Client: The target is a DM13 domain-containing protein from Hyphomicrobiales: MDEEIVGRGSFVGASGHTMSGGFMIRQGSKEALLEVSSNFFFDGAPAPWWAFGRKDEFDRDTLFAKLEHETGAQRATIPASIRIADFDTVILWCRAADVLLGTGAIERV

The starting minibinder is: GEFDFERYPEHVQYNLRFIRRETLRVAERGREELREYYERILRIREELREEEPEDREASDAVKEFIRQELEELERQ

Predicted starting complex, target first:
């Protein structure tokens, strides 16, 4: 019982993209997990990466994992170096085009 | 002229069409913003090439496209 859900939310697309589905953030003793729900959908981009931000303001220093699948349940490890409490938004960022793909406002639990 | 996307493999064409769509979106904000975006993408694509080398072909093609677009913009 050493992991807990610390946040959750739903994605919306940005910059003309479609992105939807739910997520949860589980905090472990060191690392955390971004858990993307089975209803996840993203319409695609080259080099899509997970990060954090405040509202739509992306923090480049928080780029932590590539998006593995455009649809469906998946998980990404959030490194301990990222203080999740400093942010209010999960970001999907296109590194190849330097453009916001989508956001997920974090509802704290 | 126009940049010939059709001569590239499909995964490169995907990258080229993606970036073109984004450049059209940026252009709505003005010529100065578009110039700055072109210059930023050239820098980013060089850095990204070092970090994700398996995408080199697509990155090289996008840089070529962006250089041609920037040159055309500067002639106007």

Consultant: All structures and binding outcomes here are predictions, with no measurements behind them.

Client: What happens to affinity when the binder gets phenylalanine in place of Glu22 and tryptophan in place of Glu51?

Consultant: Predicted affinity falls, so the starting binder remains the parent sequence. Phe22 keeps the contact with target Val99 and adds target Ser15. Trp51 lies against target Arg95 but cannot form glutamate's salt bridge, a loss that may outweigh the added packing.

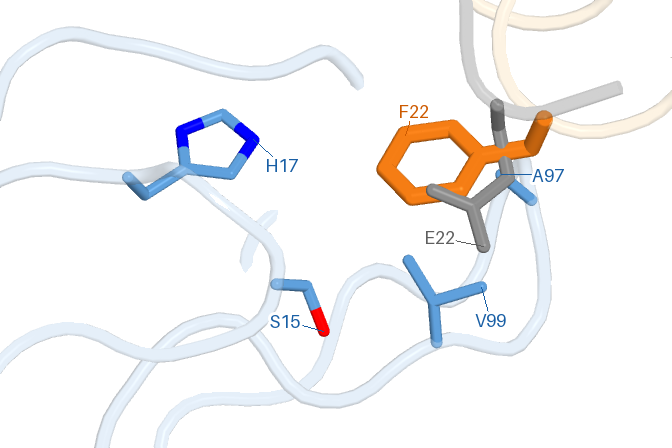
Phenylalanine (orange) in place of Glu22 (gray), with target Ser15, His17, Ala97 and Val99 (blue). Each close-up shows one of several predicted models, with close polar atoms joined by dashes; the text follows the consensus of the predictions, so the two can differ.

Client: True or false: phenylalanine in place of both Ile41 and Glu54 strengthens binding.

Consultant: False; modelled binding gets far weaker. Phe41 adds target Asp98 to its Ala97 contact, and Phe54 reaches target Ala47, Arg95 and Ala96. However, Asp98 loses its salt bridge with binder Arg40 and its packing with Ile44. The rings may gain contacts at their neighbours' expense.

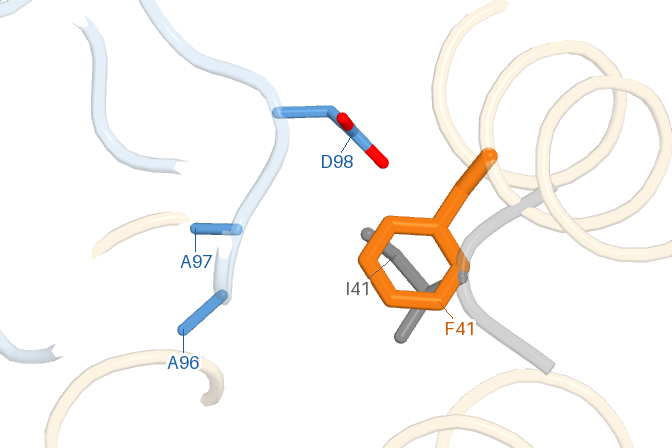
Phenylalanine in place of Ile41, with target Ala96, Ala97 and Asp98.

Client: Would a design with phenylalanine in place of Tyr14 and arginine in place of Phe18 bind less well than the parent sequence?

Consultant: Yes, far less well in the prediction, which yields no reliable bound arrangement. In the parent sequence, Tyr14 hydrogen-bonds to the backbone of target Ala45, and Phe18 covers target His17, Ala45, Pro46, Cys94 and Ala97. Putting a charge on that mostly nonpolar patch and removing the tyrosine hydroxyl could both hurt.

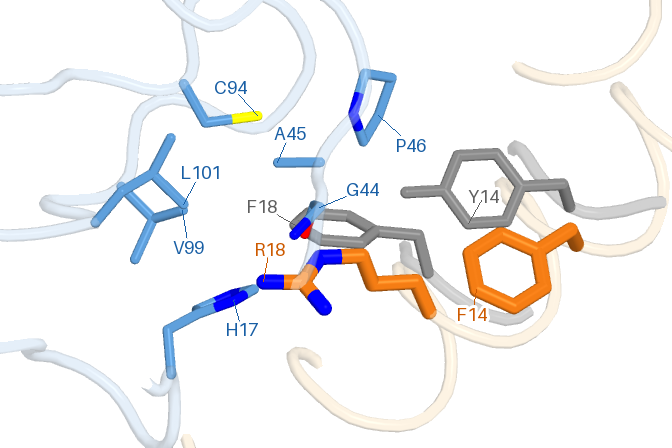
Arginine in place of Phe18 and phenylalanine in place of Tyr14, overlaid on the parent pose near target His17, Ala45, Pro46 and Cys94.

Client: What happens to affinity with alanine in place of Ile44 and aspartate in place of Glu52?

Consultant: Computed affinity rises, and this becomes the parent sequence. Ala44, on the second helix, only grazes target Asp98, while binder Arg40 gains a hydrogen bond to that residue's backbone. In the following loop, Asp52 keeps the salt bridge to target Lys66 but loses the one to Arg95. A smaller residue 44 may let the helix settle closer, though neither mutation is tested alone.

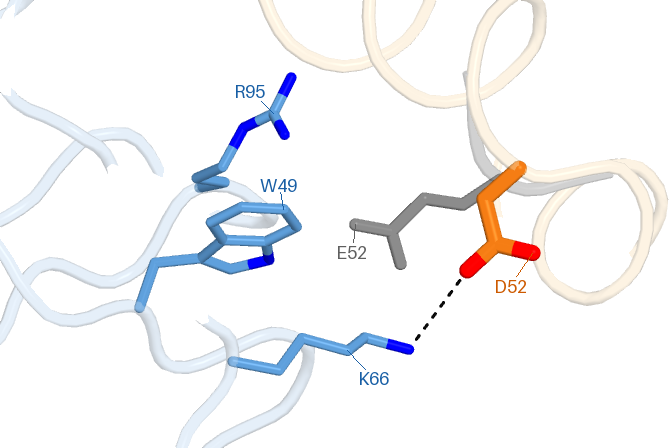
Aspartate in place of Glu52, with target Trp49, Lys66 and Arg95.

Client: True or false: methionine in place of Arg25, asparagine in place of Tyr37 and methionine in place of Ala44 strengthen binding.

Consultant: False; predicted binding gets much weaker, and the binder's placement becomes uncertain. Arg25 and Tyr37 otherwise hydrogen-bond to the target backbone at Ser15 and Ala97, respectively. Losing those bonds or crowding position 44 could be responsible.

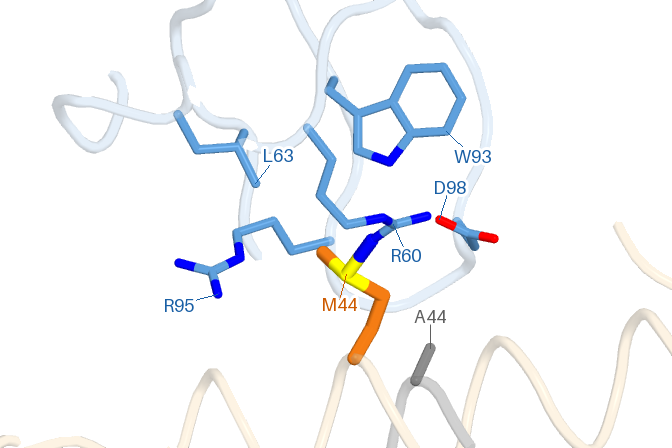
Methionine in place of Ala44, with target Arg60, Trp93, Arg95 and Asp98.

Client: Would a design with histidine in place of Ile41 and threonine in place of Glu51 bind less well than the parent sequence?

Consultant: Yes, it is expected to bind far less well. His41 still touches target Ala97 and adds a hydrogen bond to the Ala96 backbone, while Thr51 trades the salt bridge with target Arg95 for a hydrogen bond. These bonds may not repay burying a polar ring and giving up a charge pair.

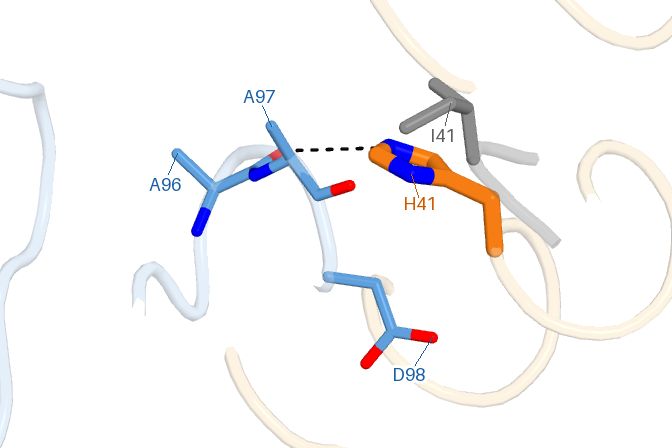
Histidine in place of Ile41, with target Ala96, Ala97 and Asp98.

Client: How does affinity respond to tryptophan in place of Tyr37 and alanine in place of Ile41?

Consultant: Modelled affinity falls. Trp37 still meets target Val99 but loses the hydrogen bond to the Ala97 backbone. Ala41 hardly reaches Ala97, which also slips away from binder Phe18 and Ile19, and the salt bridge from binder Arg40 to target Asp98 breaks. The grip on this target loop seems to loosen.

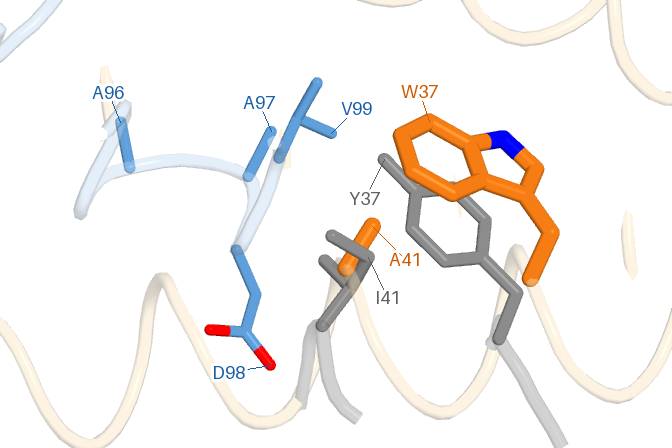
Tryptophan in place of Tyr37 and alanine in place of Ile41, with target Ala96 through Val99.

Client: True or false: valine in place of Glu22 and glutamate in place of Asp52 strengthen binding.

Consultant: True, predicted binding improves, and both mutations enter the parent sequence. Val22, like the glutamate before it, only brushes the target. The restored, longer Glu52 keeps the salt bridge to target Lys66 and reaches Trp49, while binder Asp55 also pairs with Lys66. That reach may help, as may removing a charge near target Ala97 and Val99.

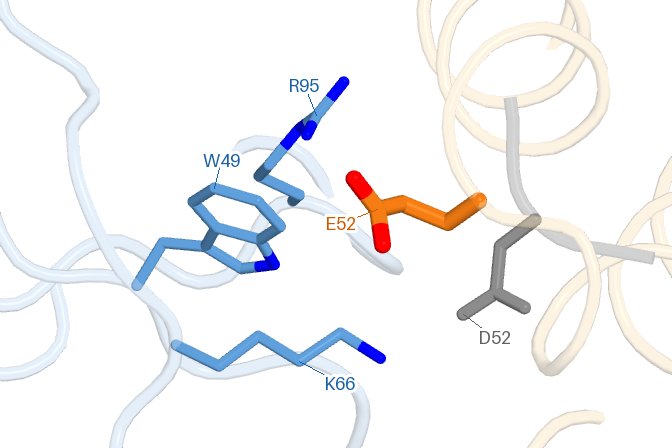
Glutamate in place of Asp52, with target Trp49, Lys66 and Arg95.

Client: Would valine in place of Tyr37, leucine in place of Ile41 and aspartate in place of Glu51 give a weaker binder than the parent sequence?

Consultant: Yes, far weaker by prediction. Leu41 preserves the packing against target Ala97, but Val37 loses the hydrogen bond to its backbone, and Asp51 loses the salt bridge to target Arg95. Both side chains appear too short, so keeping the charge at 51 may not be enough.

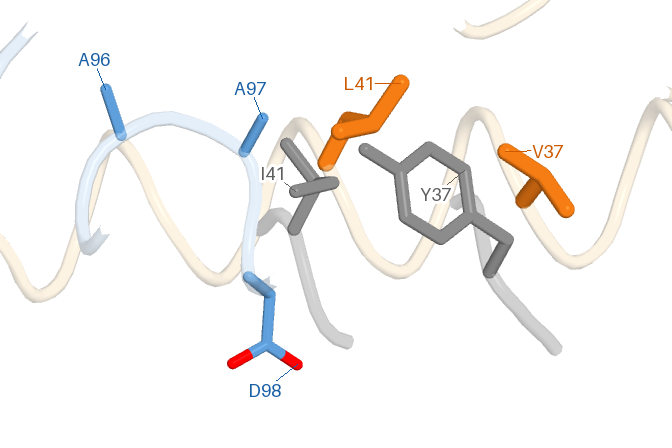
Leucine in place of Ile41 and valine in place of Tyr37, with target Ala96, Ala97 and Asp98.

Client: What happens to affinity with alanine in place of Val22, aspartate in place of Leu48 and glutamine in place of Glu52?

Consultant: Computed affinity falls sharply. Ala22 stays marginal. Asp48 replaces leucine's packing against target Arg95 with a salt bridge, but binder Glu51 loses its own, perhaps through competition. Neutral Gln52 lets go of target Trp49 and Lys66, and binder Glu54 also parts from Lys66.

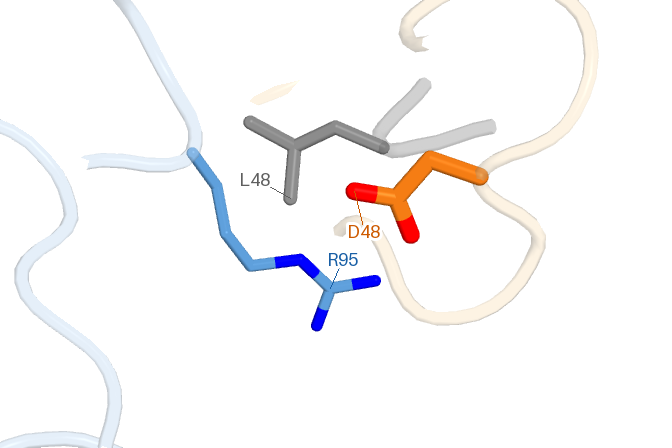
Aspartate in place of Leu48 beside target Arg95, with the old binder overlaid on the new pose.

Client: True or false: isoleucine in place of Ala44 and aspartate in place of Glu74 strengthen binding.

Consultant: False; modelled binding gets far weaker. Position 74 has no lasting target contact either way, so suspicion falls on Ile44. It touches target Asp98 as alanine does, yet binder Arg40 loses its backbone hydrogen bond there, Glu52 leaves target Trp49, and Asp55 unpairs from target Lys66. The extra bulk may shift the helix.

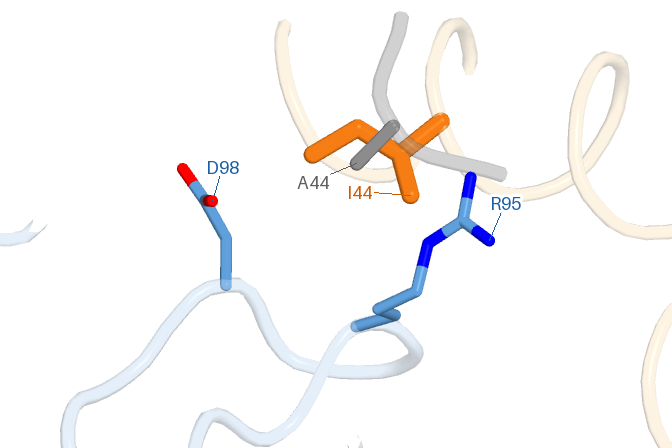
Isoleucine in place of Ala44, with target Arg95 and Asp98.

Client: Would a design with tyrosine in place of Phe18, valine in place of Ala44 and serine in place of Arg45 bind less well than the parent sequence?

Consultant: No, it is predicted to bind better, and all three mutations carry forward. Tyr18 keeps the ring's packing and adds a hydrogen bond to target His17. Val44 still meets target Asp98, where binder Arg40 swaps its backbone hydrogen bond for packing. Ser45 gives up arginine's bond to the backbone of target Ala96. The new tyrosine hydroxyl is a plausible contributor, but its effect is not isolated.

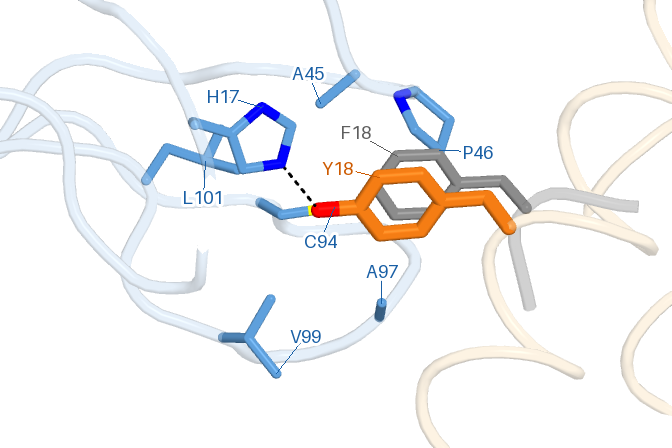
Tyrosine in place of Phe18, with target His17, Ala45, Pro46, Cys94 and Ala97.

Client: What happens to affinity with phenylalanine in place of Tyr37, threonine in place of Glu54 and tryptophan in place of Asp55?

Consultant: Expected affinity falls. Phe37 lacks the hydroxyl that bonds to the backbone of target Ala97, and Thr54 drops the salt bridge to target Lys66. Trp55 settles against target Pro46 and Ala47, apparently without making up the difference.

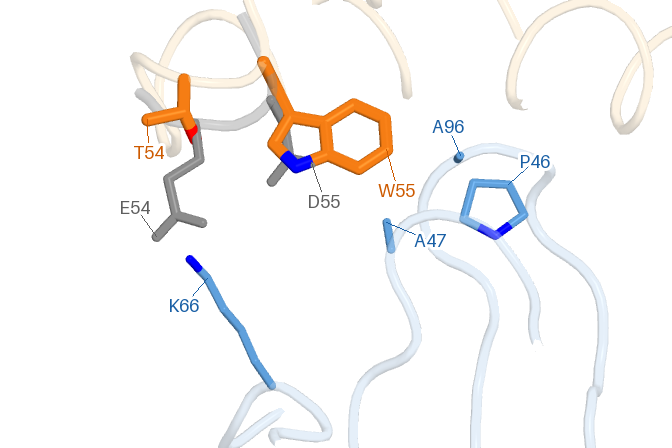
Tryptophan in place of Asp55 and threonine in place of Glu54, with target Pro46, Ala47, Lys66 and Ala96.

Client: True or false: serine in place of Asn15 and proline in place of Glu54 strengthen binding.

Consultant: False; computed binding gets weaker. The shorter serine scarcely reaches target Pro46, which asparagine rests against. Pro54, on the third helix, cannot pair with target Lys66. Either loss could matter.

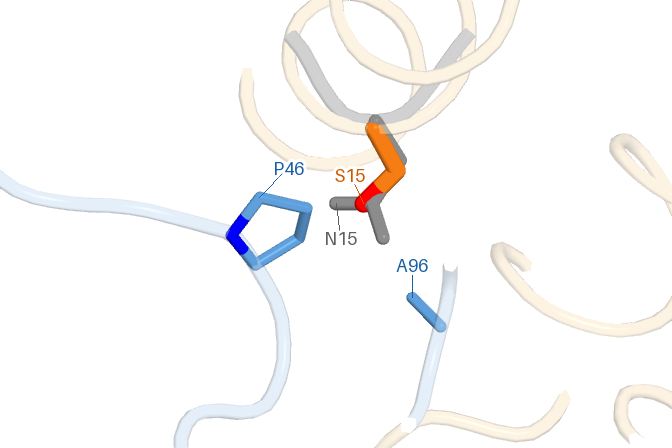
Serine in place of Asn15, with target Pro46 and Ala96.

Client: Would a design with tryptophan in place of Tyr18, arginine in place of Ile19 and serine in place of Glu52 bind less well than the parent sequence?

Consultant: Yes, far less well by prediction, with no dependable pose to read new contacts from. Tryptophan may be too large for Tyr18's site, arginine brings charge to where Ile19 meets target Ala96 and Ala97, and serine cannot form the salt bridge to target Lys66.

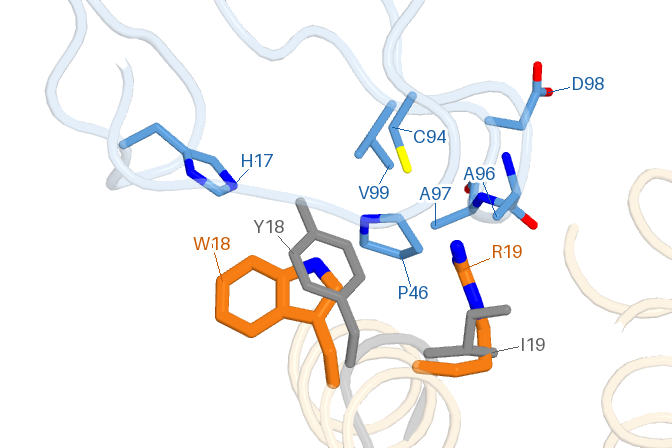
Tryptophan in place of Tyr18 and arginine in place of Ile19, overlaid on the parent pose near target His17, Pro46, Ala96 and Ala97.

Client: What happens to affinity with leucine in place of Tyr18, tryptophan in place of Glu51 and aspartate in place of Glu52?

Consultant: Predicted affinity falls steeply, and no convincing complex emerges. Leucine lacks the ring and the hydroxyl that engage target His17, and tryptophan removes the charge facing target Arg95. Asp52 also appears in an improved design, so the other two mutations are likelier causes.

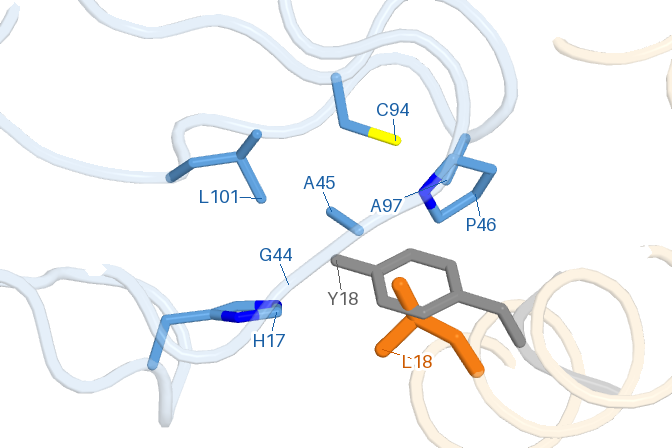
Leucine in place of Tyr18, with target His17, Ala45, Pro46, Cys94 and Ala97.

Client: Which design comes out best overall?

Consultant: The one that differs from the start by Tyr18, Val22, Val44 and Ser45. It is predicted to bind far better than the starting binder, with a confidently modelled interface: GEFDFERYPEHVQYNLRYIRRVTLRVAERGREELREYYERILRVSEELREEEPEDREASDAVKEFIRQELEELERQ

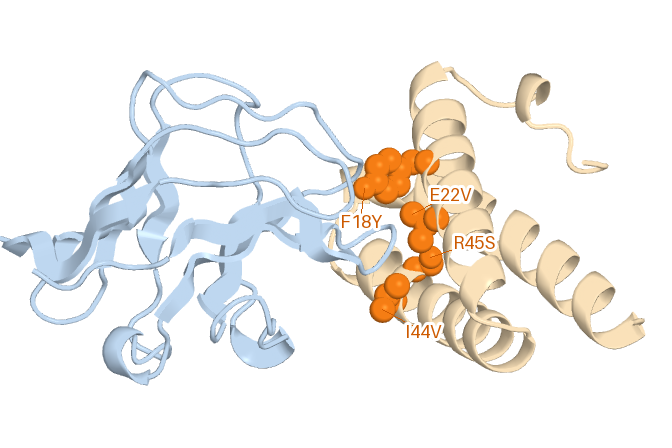
The final complex, with the target pale blue, the binder pale orange and side chains that differ from the start as orange spheres.

Client: What does this target want from a binder?

Consultant: Since the mutations come in groups, each position's preference is an inference. On the binder's first helix, the predictions favor Tyr14 and Asn15 against target Ala45 and Pro46, Tyr18 covering the nonpolar patch while bonding to target His17, and nonpolar Ile19 by target Ala97.

On the second helix, they favor Tyr37, whose hydroxyl reaches the target backbone, aliphatic Ile41 and Leu48 along the target's Arg95 to Ala97 loop, and a small alanine or valine at 44. Charges should complement the target's: Arg40 for its Asp98, Glu51 for its Arg95, and acidic residues at 52 and 54 for its Lys66.

The predictions argue against charge at 18 or 19, rings at 41, anything larger than valine at 44, replacing Tyr37 or Glu51, and trading salt bridges for extra aromatic packing.